# Substitutions in a minibinder against a YgjP-like protein

The target is the YgjP-like metallopeptidase domain-containing protein from Clostridioides difficile.

Target sequence: MKDILKKWYKSESEKIVIEKLQKLKNKSEIMNSLTPACIKVKEQNKRWGSCTSKGNIYINSKISMTRPKSIEYILVHEFSHLVHMNHSKEFYKFVGRIMPSYKEEEVWLKNNSYKLKL

Starting binder sequence: QAAPPFTKEEREEIEEIIFFFARRIARTLRRLNEVDGDGGAGSSEEREELLEELYQITRQMMSFLAFVDREYERARRRR

Modelled complex:
């Protein structure tokens, strides 16, 4: 059963990622212009997502358990790594161009990730 | 007599996920009351975001319950 519950998490998160990505691409030309080498949902420890130097994006299989704005932020954050690999001032300026409210979501995730056992 | 479709541990995990959704619903409703009760000082944007969150939680809870039902039926039929 634990493996089956992980299956539900993965399937549900894949559906939500597709849905939220489409919404982001429709409202942001910047997001629409960004194309990762791949994007996959997988189980991850202590992080909501990652982006490799080759442009592979991995999203935590529990992302569906966060609120809609947090899901949006996590996607914007990882897609922004396609342009700025490091968390520099320029990276956050780029994130802010796509999602001006991103700081609110950083605070929310910091205060609430322990409830999701991350 | 057929074995139960879910073990005790599996039932406990299913209940934890249901309680997680229930707690999020309650928290979202409390926040909506606060936004409505503070003399309308909260923005219509915050209210709309909370309603979207409530909608998402409800959809996910229904998806989870349907998944549990399918797995219960699958386990029952394998006997």
């Amino acid at each position: 059963m634990k493996d089956i519950l992980k299956k539900w998490y993965k399937s549900e998160s894949e559906k939500i990622v597709i849905e939220k990505l489409q919404k982001l691409k429709n409202k942001s030309e910047i997001m629409n212009s960004l194309t990762p080498a791949c994007i996959k949902v997988k189980e991850q420890n202590k992080r909501w997502g990652s982006c490799t130097s080759k442009g592979n994006i991995y999203i935590n299989s529990k992302i569906s358990m966060t609120r809609p704005k947090s899901i949006e932020y996590i996607l914007v954050h990882e897609f922004s790594h396609l342009v700025h690999m490091n968390h520099s001032k320029e990276f956050y300026k780029f994130v802010g161009r796509i999602m001006p409210s991103y700081k609110e979501e950083e605070v929310w995730l910091k205060n609430n990730s322990y409830k999701l056992k991350l | 007599q057929a074995a139960p479709p879910f073990t005790k541990e599996e039932r406990e995990e299913i209940e934890e996920i249901i309680f997680f959704f229930a707690r999020r619903i309650a928290r979202t409703l409390r926040r909506l009351n606060e936004v409505d009760g503070d003399g309308g000082a909260g923005s219509s944007e915050e209210r709309e975001e909370l309603l979207e969150e409530l909608y998402q939680i409800t959809r996910q809870m229904m998806s989870f319950l349907a998944f549990v039902d399918r797995e219960y039926e699958r386990a029952r039929r394998r006997r």

All structures and binding outcomes here are computed predictions, not measurements.

## 1. S63→I

The S63→I variant is predicted to associate with the target far less readily than the starting design. Binder S63, on helix 2, hydrogen-bonds to target W8 and E12, whereas the variant has no reliable bound position. Isoleucine cannot form these bonds, and its branched side chain probably crowds the site. The starting sequence remains the working design.

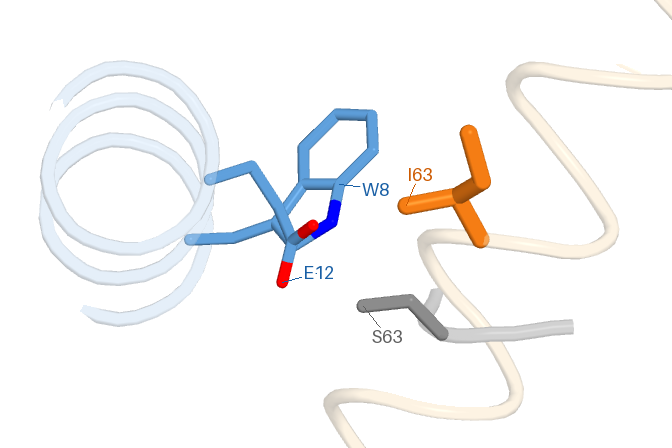
S63→I beside target W8 and E12, with the old side chain gray, the new one orange and target residues blue. Throughout, dashed lines are the polar contacts of just the one model drawn; the text goes by what most predictions agree on, which may be fewer bonds.

## 2. Q60→L

Modelled binding of the Q60→L variant is far stronger than that of the working design. Leucine keeps the glutamine's contacts with target E12, I16 and S64 but gives up a hydrogen bond to the S64 backbone, which binder Q56 now supplies. A nonpolar side chain probably fits better against target I16 and costs less to bury. Q60→L is carried forward.

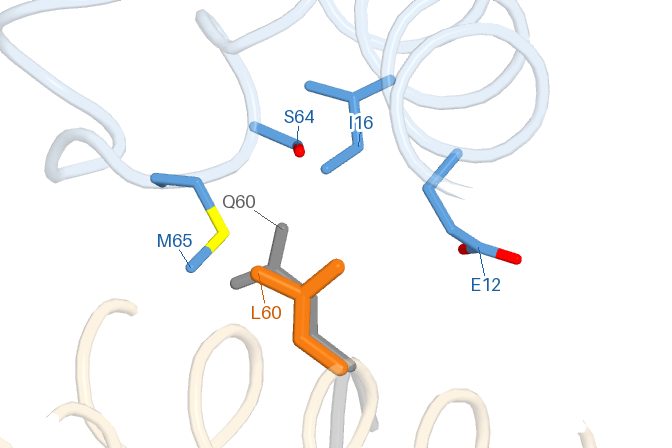
Q60→L among target E12, I16, S64 and M65.

## 3. E52→N

Introduced into helix 2, E52→N gives a severely compromised predicted affinity. The glutamate forms a salt bridge with target K20 and rests against P68, while the shorter, neutral asparagine holds no lasting contact. The binder shifts, and its E10 and E13 move from packing against target M1 and L5 to I4. The charge pair may therefore help to position the binder, and E52 is retained.

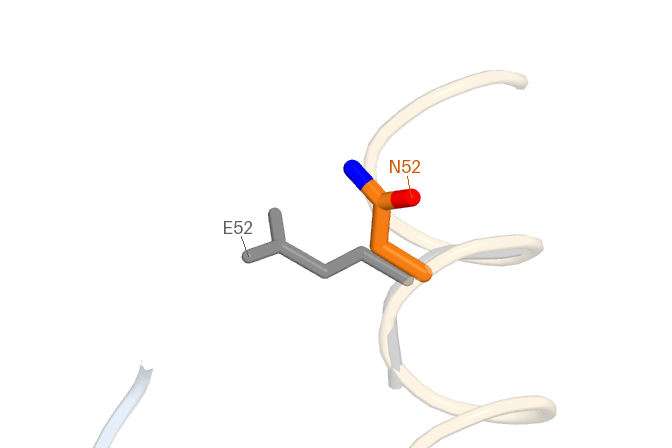
E52→N, with the earlier binder superimposed on the new pose and no target residue near enough to draw.

## 4. I17→S and E53→P

The sequence containing I17→S and E53→P is expected to bind far more loosely. On helix 1, serine only grazes target L5, against which isoleucine packs. Proline keeps the glutamate's contact with target P68 but loses R67, and binder E49 stops packing against target K69. Reduced nonpolar contact and distortion of helix 2 by proline are both plausible causes. Neither substitution is kept.

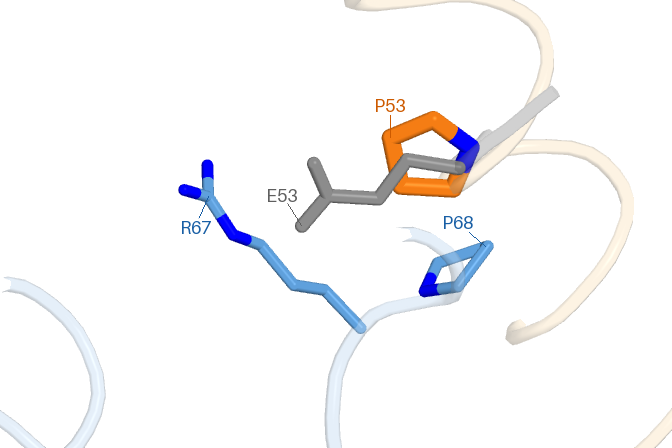
E53→P beside target R67 and P68.

## 5. E9→Q, L60→D and S63→R

For E9→Q, L60→D and S63→R, computed binding is far lower, and no dependable complex emerges. In the working design, binder E9 pairs with target K2, binder L60 lies against target E12, I16 and S64, and binder S63 bonds to target W8 and E12. Aspartate may repel E12, arginine may be too large, and glutamine removes a charge pair, but these effects cannot be separated. All are discarded.

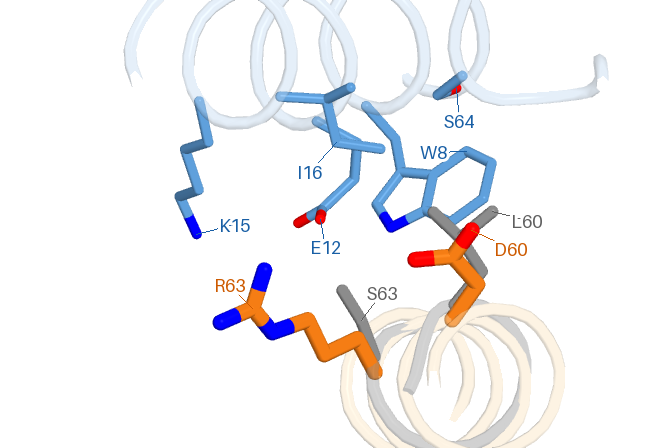
L60→D and S63→R overlaid on the earlier pose, with target W8, E12, K15, I16 and S64.

## 6. E49→D and Q56→L

Predicted affinity following E49→D and Q56→L turns out higher. Aspartate still touches target K69, though without the salt bridge here. Leucine keeps the glutamine's packing against target I16 and P68 but loses its hydrogen bonds to the S64 and T66 backbone. Binder R24 now bonds to that T66 backbone and binder L60 reaches target W8, while binder E16 loses its salt bridge to target K117.

A second leucine near target I16 plausibly extends the nonpolar patch, although neither substitution is tested alone. Both enter the working design.

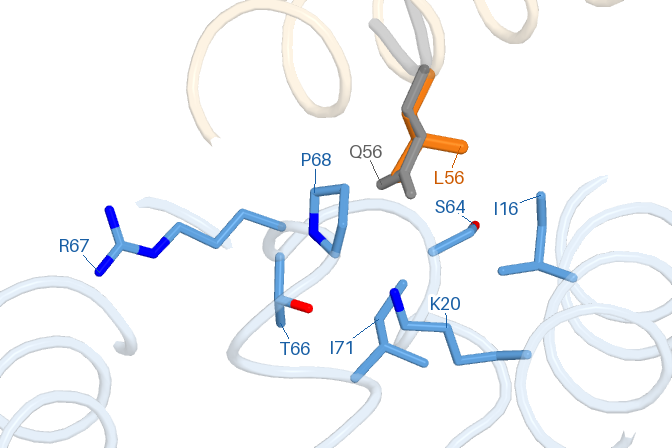
Q56→L among target I16, K20, S64, T66, R67, P68 and I71.

## 7. F21→Y, F67→Y and R79→Q

The variant with F21→Y, F67→Y and R79→Q is predicted to associate about as readily as the working design. Binder Y21 keeps contact with target W8 but loses M65. Binder Y67 stays against target I4 and W8, loses L5 and adds a hydrogen bond to the I4 backbone. Position 79 has no persistent contact in either form. Gains and losses may cancel, and the working design is unchanged.

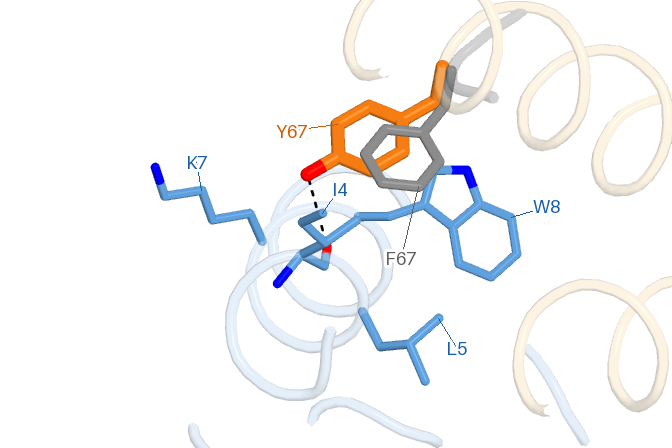
F67→Y beside target I4, L5, K7 and W8.

## 8. I17→V and Y55→A

Modelled binding of the variant with I17→V and Y55→A is on par with that of the working design. Valine gives up the isoleucine's packing against target L5 and only brushes Y9, while neither residue at binder position 55 engages the target steadily. The L5 contact and the binder's tyrosine ring both appear dispensable here. Neither substitution is adopted.

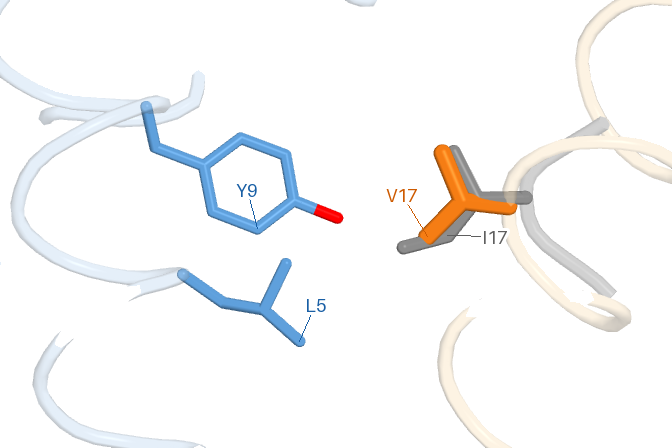
I17→V near target L5 and Y9.

## 9. R59→K, L60→T and F64→W

Introduced together, R59→K, L60→T and F64→W greatly reduce predicted affinity, and the binder cannot be placed with confidence. Beforehand, binder R59 forms a salt bridge with target E19, and binder L60 and F64 both lie against target W8. Threonine offers less nonpolar surface, tryptophan may crowd W8, and lysine has a shorter reach, so any of them could contribute. The set is dropped.

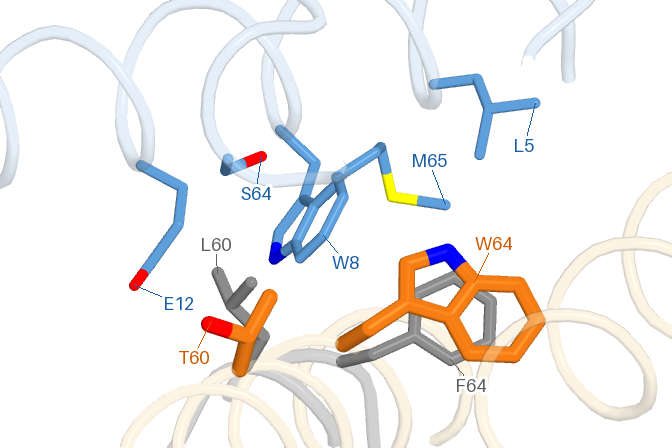
L60→T and F64→W with target L5, W8, E12, S64 and M65.

## 10. F21→Y, L32→I and F64→L

The sequence containing F21→Y, L32→I and F64→L is expected to bind more tightly. Binder Y21 keeps the ring's contacts with target W8 and M65 and adds a hydrogen bond to the target S64 backbone. Binder L64 retains target W8 but releases L5, and position 32 has no steady contact before or after. Binder F6 moves from target M1 to I4, and binder E10 gains hydrogen bonds to the backbone of target I4 and L5.

Design 7 also contains Y21, without the S64 bond or a gain, so the smaller L64 may let the tyrosine settle differently around target W8. All three substitutions are carried forward.

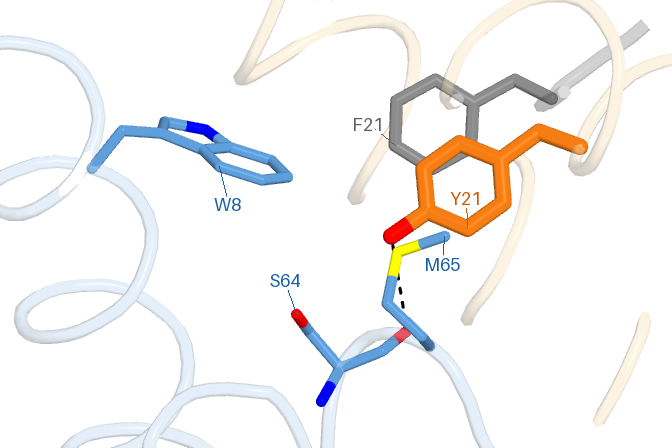
F21→Y beside target W8, S64 and M65.

## 11. E13→Q and F67→Y

For E13→Q and F67→Y, computed binding is lower. Glutamine stays against target L5 but loses the glutamate's packing and hydrogen bond with target Y9. Binder Y67 bonds to the target I4 backbone, while binder E10 loses its bonds to the I4 and L5 backbone. Either loss could outweigh the new bond, and the working design stands.

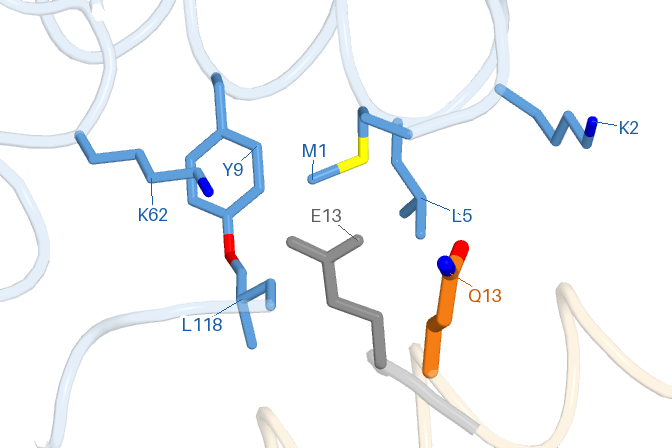
E13→Q with target M1, K2, L5, Y9, K62 and L118.

## 12. F67→Y and D69→A

Predicted affinity following F67→Y and D69→A turns out far lower. Tyrosine again adds a bond to target I4 as the backbone bonds made by binder E10 disappear, and binder E52 loses a salt bridge to target K23. Position 69 makes no stable contact as either residue, so the contacts do not fully explain the size of the drop. Neither substitution is kept.

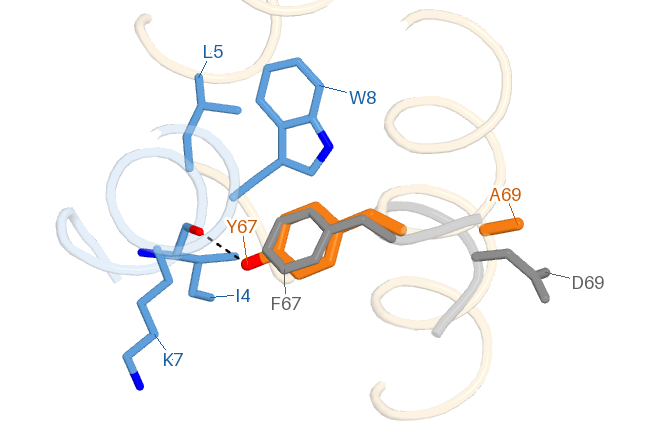
F67→Y and D69→A, shown with target I4, L5, K7 and W8.

## 13. E12→R, R31→E and F67→Y

The binder variant with E12→R, R31→E and F67→Y is predicted to associate less readily. Neither charge-reversed position contacts the target steadily, before or after. Binder Y67 bonds to target I4, binder E10 again loses its bonds to the target backbone, and binder E13 stops packing against target Y9. The recurrence suggests that the tyrosine hydroxyl disturbs E10 near target I4, although F67→Y is not isolated. The set is rejected.

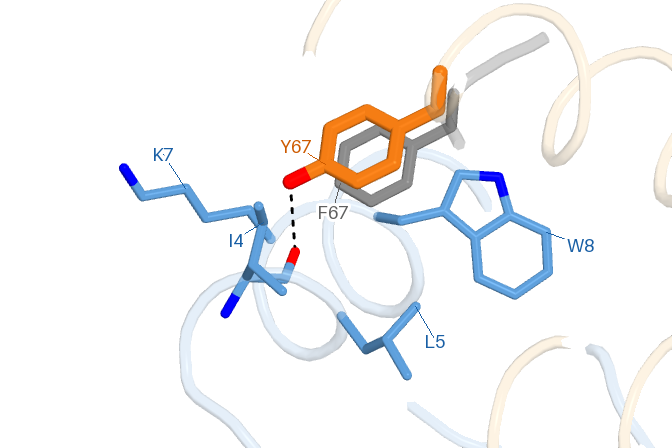
F67→Y near target I4, L5, K7 and W8.

## 14. I17→V, I18→L and R76→A

Modelled binding with I17→V, I18→L and R76→A roughly matches that of the working design. Binder I17 touches target W8, Y9 and M65, whereas valine reaches only M65. Positions 18 and 76 remain without lasting contacts. A new salt bridge between binder E13 and target K62 may offset the lost packing, or that packing may matter little. The working design is retained.

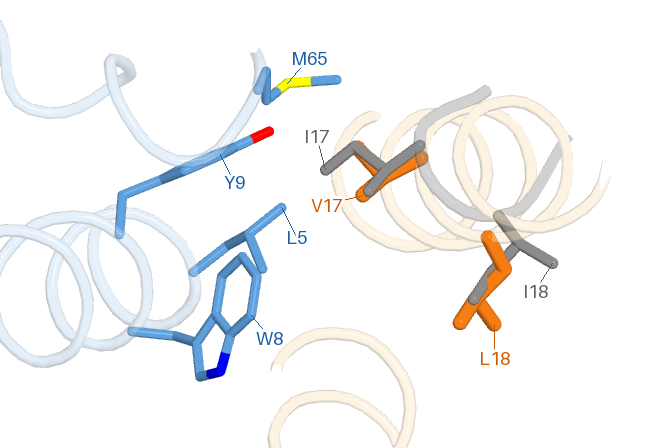
I17→V and I18→L with target L5, W8, Y9 and M65.

## 15. F20→W, S63→T and E71→R

Introduced into the binder, F20→W, S63→T and E71→R compromise predicted affinity. Tryptophan keeps contact with target M65, bonds to its backbone, and trades target Y114 for N112, K115 and L116. Threonine preserves the serine's hydrogen bond to target W8 but not that to E12, and position 71 still touches target I4. Binder E10 loses its bonds to target I4 and L5, this time without Y67. The lost hydrogen bonds may outweigh the larger ring's contacts, and none of the substitutions is kept.

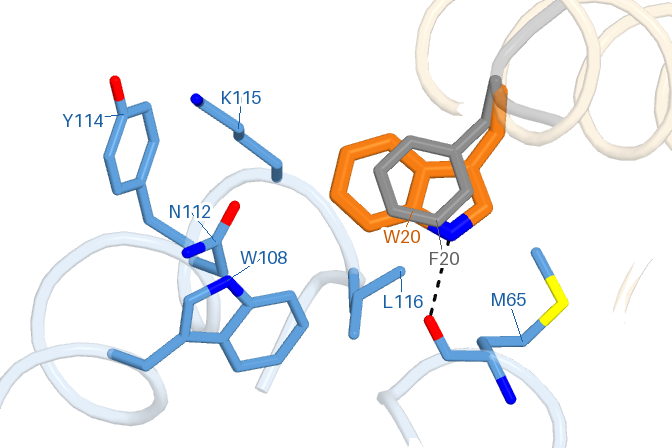
F20→W among target M65, W108, N112, Y114, K115 and L116.

## 16. E73→D

Computed affinity following E73→D is essentially unchanged. Neither acid at this helix 2 position holds a contact with the target. Binder E52 loses its salt bridge to target K23, which suggests that this pairing contributes little. The substitution is not adopted.

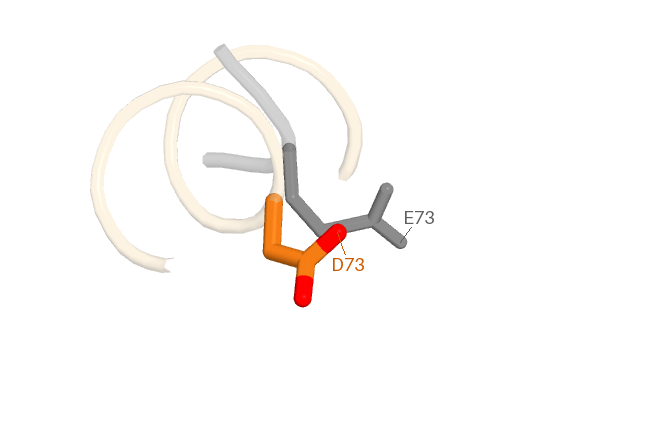
E73→D, with no target residue near enough to draw.

## The final design and what the predictions favor

Design 10 is the best overall, carrying F21→Y, L32→I, E49→D, Q56→L, Q60→L and F64→L. It is predicted to bind far more strongly than the starting design, and its interface is modelled with confidence.

Final binder sequence: QAAPPFTKEEREEIEEIIFFYARRIARTLRRINEVDGDGGAGSSEEREDLLEELYLITRLMMSLLAFVDREYERARRRR

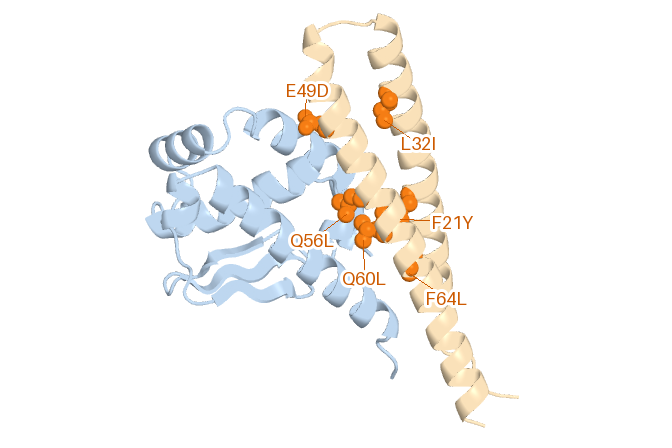
The whole final complex, with the target pale blue, the binder pale orange and side chains that differ from the start as orange spheres.

The predictions favor a nonpolar center on helix 2, with leucines at binder positions 56 and 60 against target I16. Only the benefit of L60 is shown in isolation. Binder I17, Y21, L64 and F67 surround target W8. Y21 and L64 are favored in combination, and valine appears tolerated at position 17.

Around this center, the predictions favor specific polar partners. Position 63 suits a small serine that bonds to both target W8 and E12, and position 52 suits a glutamate that reaches target K20. Binder E10 and E13 hydrogen-bond to the target's I4 and L5 backbone and to Y9, respectively, while binder D49 and R59 pair with target K69 and E19 in the final complex.

The clearest substitutions to avoid are S63→I and E52→N. Evidence from combined substitutions also weighs against polar residues at binder position 60, proline at 53, tryptophan at 64, and tyrosine at 67 once E10 holds the backbone of target I4 and L5.